The target is a cupin protein with this sequence: MKAVYALAFTCAAACIGAGSANATVTSVPKESSETTHSNGQLQPPVSYATLWADDEGATHVGHCRLEGLEFKSYAPPAAPQWIGVSPDDIESIAYAVLPPGYVGSWHHAPGPQWVITLQGKWSVETTDGSVLVQGPGEMQFNADSKSRPRPDDERAGHLTRTVGDEPNVQLIVKLKPGAADKRANGNCAY

The starting design is a 66-residue minibinder: MTKEERKKLELEILEELREEVLASFLKVRQKLRKAGASEELVYAVSDLSMEAQAEIAEMLFEVVLS

Computed backbone of the complex, before any changes:
């Protein structure tokens, strides 16, 4: 029965976890400008959505911008790039493939994770009634692990659906427990 | 009825089941609180509700793939 919470990520467990394969995809960030780094370099504005839980356990959609990226060469003599996630913070990397018509269960993330949409569209509903729809190139950070039922609402976490007639393909970067805690910034983990 | 029409109907019915189950568990939990039940019992009901959500989602997924 406790495995049911891990299976609240049912789509992921069924399709993704099978091999613990190195289905690693290096990030493909789109370059943008307009963010100032502490050393005077312009950090590209990288936006993301977040799912977060308030102190009562209700969930909400937030809109965030990545901050605090470090501009350095990750592989000299390559040109500097913007570095934001330590390899030591990563627990696993997985691909989810959700067919058209997919509907999940109400659940919260078991821990902090990034979800990047690679193909197709999907939606996430929070208990406050907000609905976030994402397509290719868009990403969200799931920080709703503290969600819980409230006196007038049995739901907790979020509800996921595939949108449209195409399969939805996601890259999921699961972080270790506590990895985002030091970087928490109000409702934005980064 | 075509296969596609039946599949759509099955999905609609199972989504309705999910909503009815949520409403039923909420009603039971509220009654237990009004009766002075322990928070342990109230939480156990919510845990069972979450398990039911996962089971219904598995049924929905199987219908989608059929």

The site consists mostly of two target loops, Pro99 to Trp106 and Arg148 to Ala156, with Leu159 and Arg161 on a nearby strand. The first loop offers nonpolar surface and exposed backbone, while the second is rich in charge, including Asp152, Asp153 and Glu154. The binder lays two helices across them. All structures and effects on binding described here come from computational prediction, not measurement. Each candidate is compared with the reference, the best design up to that point.

The first candidate changes binder Asp47 to Leu, at a helix 2 position with no consistent target contact. This is predicted to impair binding, and the complex cannot be modelled reliably. Asp47 has no contact to lose, so the cause is unclear.

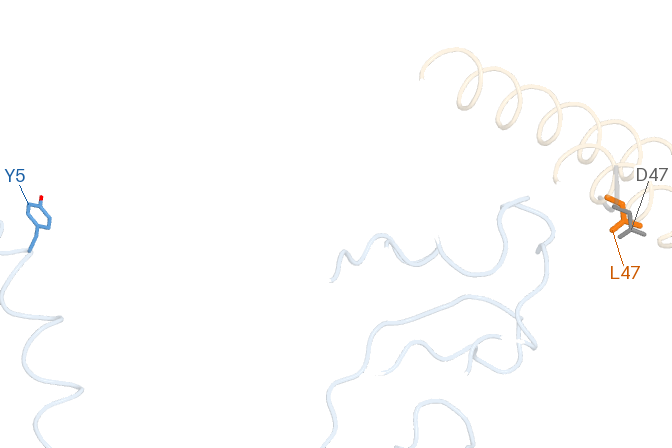
Asp47 to Leu near target Tyr5, with the old side chain in gray, the new one in orange and the target in blue. Only one of the repeated predictions is pictured each time, with dashes for its possible hydrogen bonds; the description keeps to bonds found in a majority of the models.

Binder Val64, on helix 2, rests against target Pro99 and Gly101. Changing Val64 to Ile is predicted to impair binding, so the starting design remains the reference. The candidate's placement is uncertain, but there may be little room for an extra carbon against this loop.

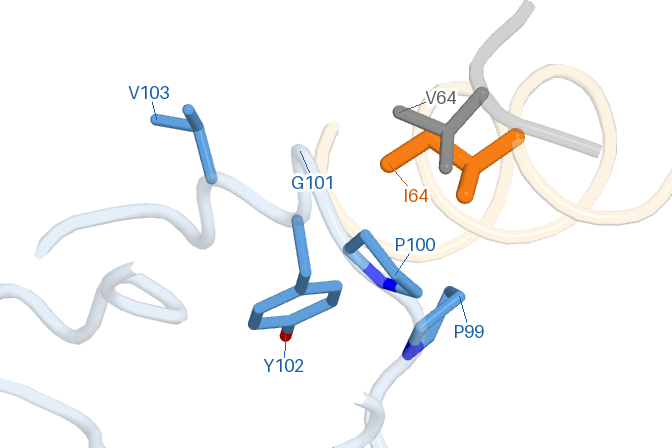
Val64 to Ile, beside target residues Pro99 to Val103.

Next comes Met50 to Gln, at a helix 2 position that makes no stable contact with the target. Binding is predicted to improve, and this candidate becomes the reference. Gln50 only grazes target Pro149, which hardly explains the gain. A polar amide may simply suit the edge of a charged loop better than methionine does.

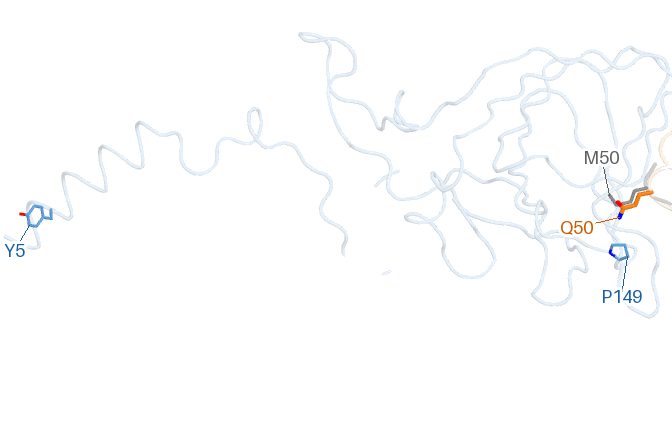
Met50 to Gln, with target Tyr5 and Pro149.

On helix 1 of the reference, Leu26 lies against target Asp152 and Asp153. The change of Leu26 to Tyr is predicted to impair binding greatly. No dependable bound arrangement emerges, perhaps because the aromatic ring is too bulky to sit against the loop.

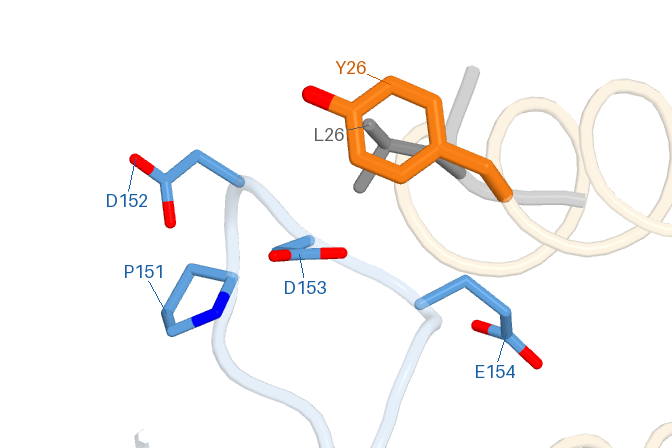
Leu26 to Tyr, beside target residues Pro151 to Glu154.

Another candidate changes Leu26 to Arg, putting a positive charge where leucine touches the two target aspartates. This is predicted to impair binding severely, and the new contacts cannot be assigned. Nearby opposite charges do not guarantee a salt bridge, which also needs suitable geometry.

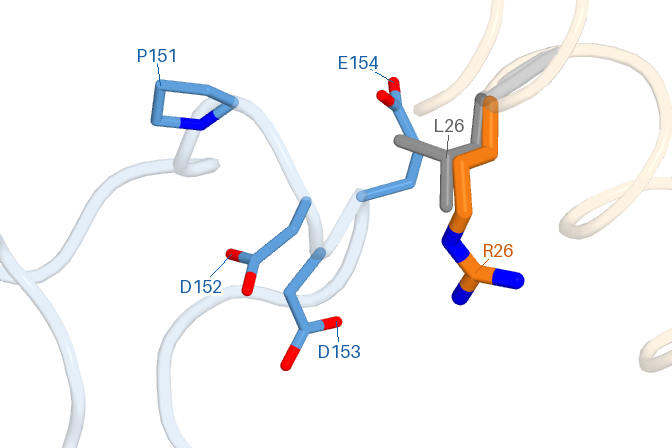
Leu26 to Arg, overlaid on the reference pose, with target Pro151 to Glu154.

Binder Ser46, on helix 2, hydrogen-bonds to target Glu154. Changing Ser46 to Thr keeps the hydroxyl and adds a methyl group. The predicted result is a large impairment of binding, with no trustworthy placement of the binder. The branched side chain may crowd Glu154 or turn the hydroxyl away from it.

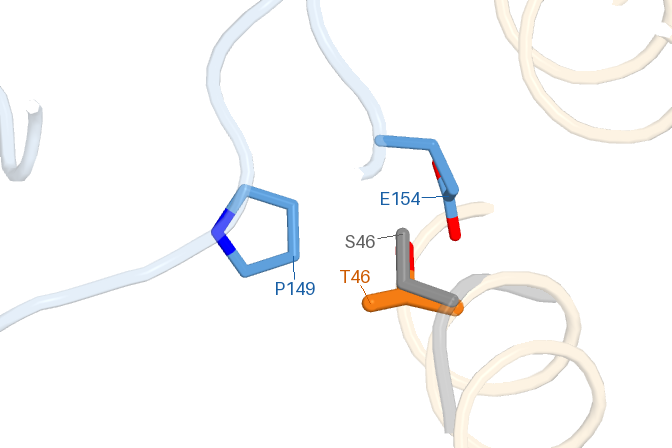
Ser46 to Thr, overlaid on the reference pose, with target Pro149 and Glu154.

Leu26 to Lys replaces the binder's contact to target Asp152 and Asp153 with a flexible chain ending in an amine. It is predicted to impair binding greatly and leaves the complex uncertain. Since tyrosine, arginine and lysine all fare poorly, leucine's compact, nonpolar shape is probably what fits here.

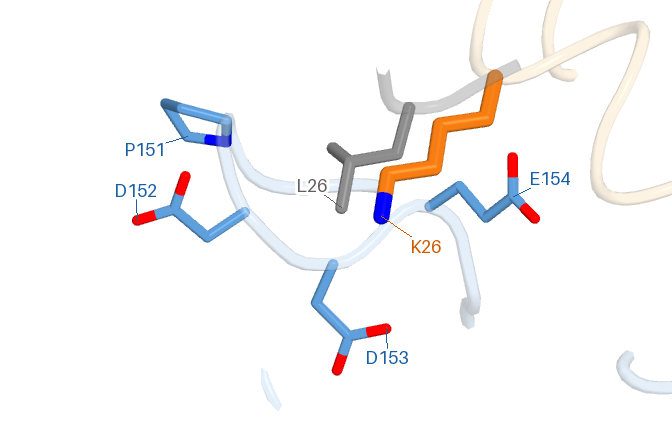
Leu26 to Lys, beside target residues Pro151 to Glu154.

Binder Leu60, on helix 2, touches target Val103. Changing Leu60 to Arg is predicted to improve binding greatly, and the reference now carries both Gln50 and Arg60. Arginine keeps the Val103 contact and adds a hydrogen bond to the backbone of target Gly101. Elsewhere, binder Gln53 gains a hydrogen bond to the target's Trp106 backbone, and binder Ala57 settles against Gly104, while binder Glu15 and Arg18 lose their packing against Val103 and Leu159, respectively. The likely advantage is that arginine does two jobs: its hydrocarbon stem covers the valine while its tip reaches a backbone carbonyl.

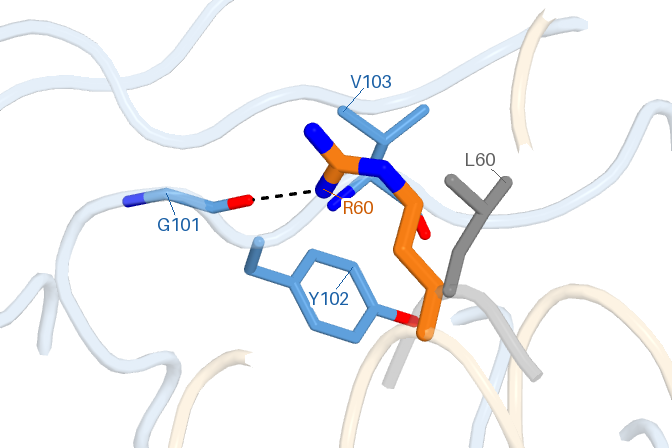
Leu60 to Arg, with target Gly101, Tyr102 and Val103.

Binder Asp47 still has no regular partner on the target, and the next candidate changes Asp47 to Ile. Binding is predicted to be strongly impaired. Ile47 finds no partner either. Binder Leu26 gains contact with target Glu154, but binder Ser46 loses its hydrogen bond to that residue. Both nonpolar replacements of Asp47 may therefore act indirectly, by disturbing how this part of helix 2 sits.

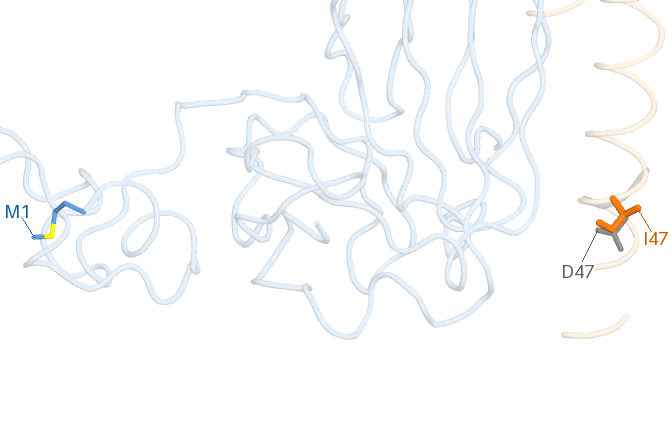
Asp47 to Ile, with target Met1.

Leu26 to Arg is now made in the reference containing Arg60, where the leucine still meets target Asp152 and Asp153. Again it is predicted to impair binding greatly, and no reliable complex results. The added hydrogen bonds at the other loop apparently cannot compensate.

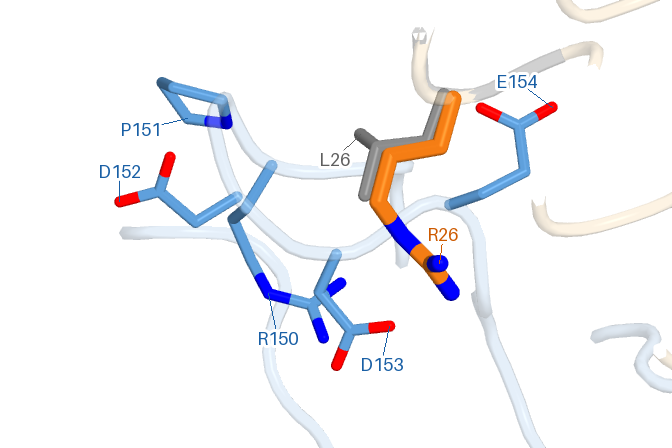
Leu26 to Arg, overlaid on the reference pose, with target Arg150 to Glu154.

One turn away on helix 1, binder Leu22 sits against target Glu154 and Arg155. Changing Leu22 to Lys brings a large predicted impairment of binding. The binder's position is unresolved, but lysine plausibly gives up nonpolar packing and brings a positive charge close to Arg155.

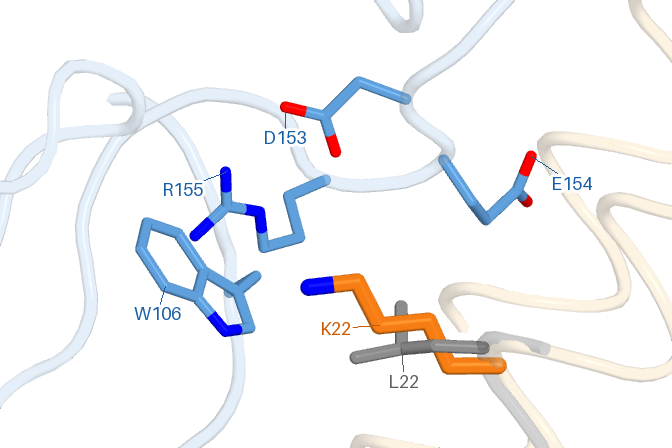
Leu22 to Lys, overlaid on the reference pose, with target Trp106 and Asp153 to Arg155.

Phe61 to Leu alters a helix 2 residue whose ring contacts target Pro99 and Tyr102. The change is predicted to improve binding and joins Gln50 and Arg60 in the reference. Leu61 keeps only the Pro99 contact, while binder Tyr43 now meets target Arg148. The smaller side chain may let the whole helix settle more favorably, although the local contacts alone do not explain the gain.

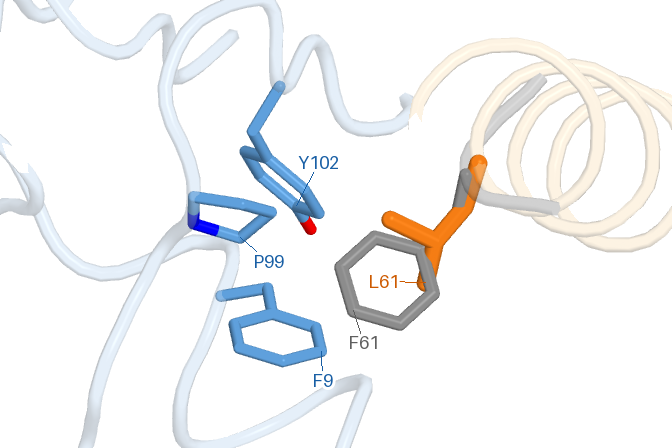
Phe61 to Leu, with target Phe9, Pro99 and Tyr102.

Binder Ser49, on helix 2, both presses against target Glu154 and hydrogen-bonds to it. The change of Ser49 to His is predicted to impair binding severely. The modelled complex is too uncertain to show new contacts. An imidazole ring probably cannot fit where the small hydroxyl reaches the carboxylate.

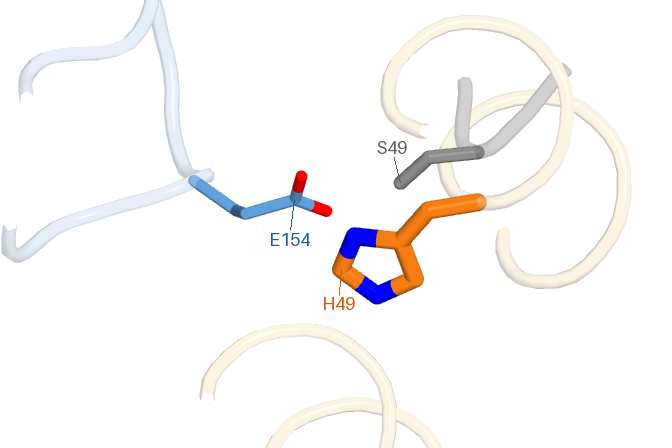
Ser49 to His, beside target Glu154.

Binder Phe25 touches the same glutamate from helix 1. With Phe25 to Arg, binding is predicted to be greatly impaired, and no convincing bound structure appears. The ring may form a firm wall beside Glu154 that a flexible side chain cannot replace, even with a complementary charge.

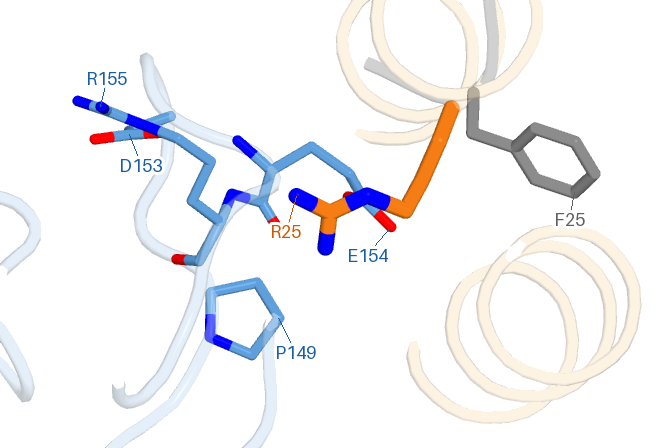
Phe25 to Arg, overlaid on the reference pose, with target Pro149 and Asp153 to Arg155.

Binder Arg60 contacts target Val103 and hydrogen-bonds to the Gly101 backbone. Changing Arg60 to Trp is predicted to leave binding essentially unchanged, so the reference keeps arginine. Tryptophan preserves both interactions and also touches target Tyr102. This suggests that packing combined with a hydrogen-bond donor, which leucine lacks, matters more here than charge.

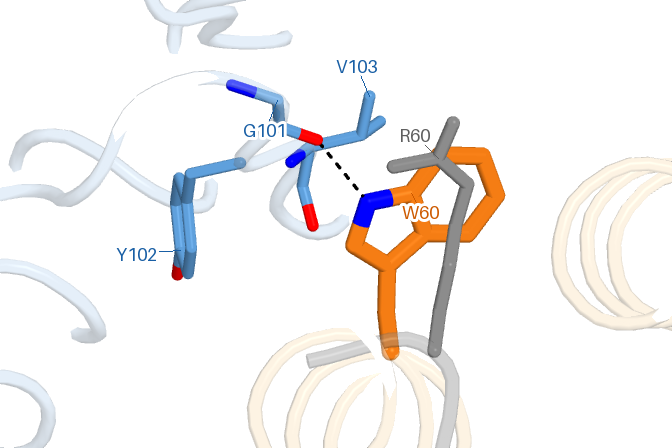
Arg60 to Trp, with target Gly101, Tyr102 and Val103.

The best design overall combines Met50 to Gln, Leu60 to Arg and Phe61 to Leu. Its interface is modelled with confidence, and it is predicted to bind far better than the starting design.

Its sequence is: MTKEERKKLELEILEELREEVLASFLKVRQKLRKAGASEELVYAVSDLSQEAQAEIAEMRLEVVLS

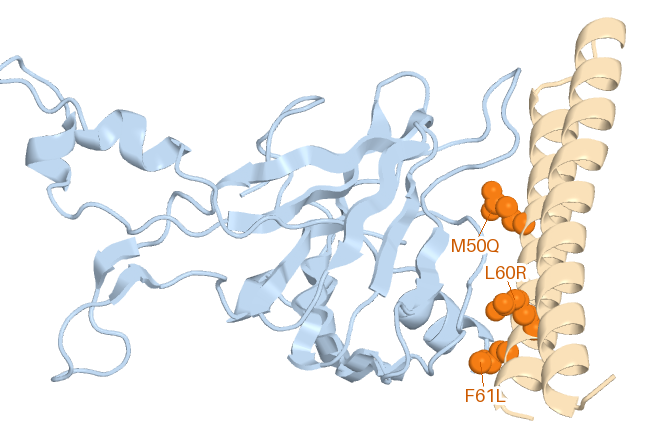
The final complex, with the target in pale blue, the binder in pale orange and the side chains that differ from the start as orange spheres.

The predictions favor a binder that closely surrounds target Glu154. Binder Ser46 and Ser49 supply small hydrogen-bonding side chains, Arg29 supplies a salt bridge, and Leu22, Phe25 and Leu26 give nonpolar packing along that loop. Binder Arg29, Gln30 and Gln53 also bond to the target backbone, and Glu15 pairs with target Arg161, though no candidate tests these positions.

At the target's Pro99 loop, the predictions favor a residue at binder position 60 that both packs and donates a hydrogen bond, either Arg or Trp, along with Leu over Phe at 61 and Val over Ile at 64. At the margin of the interface, they favor polar residues, Asp at 47 and Gln at 50. The changes to avoid are enlarging the two serines, putting tyrosine at 26, making position 47 nonpolar, and trading the packing residues of helix 1 for positive charges merely because the facing loop is acidic.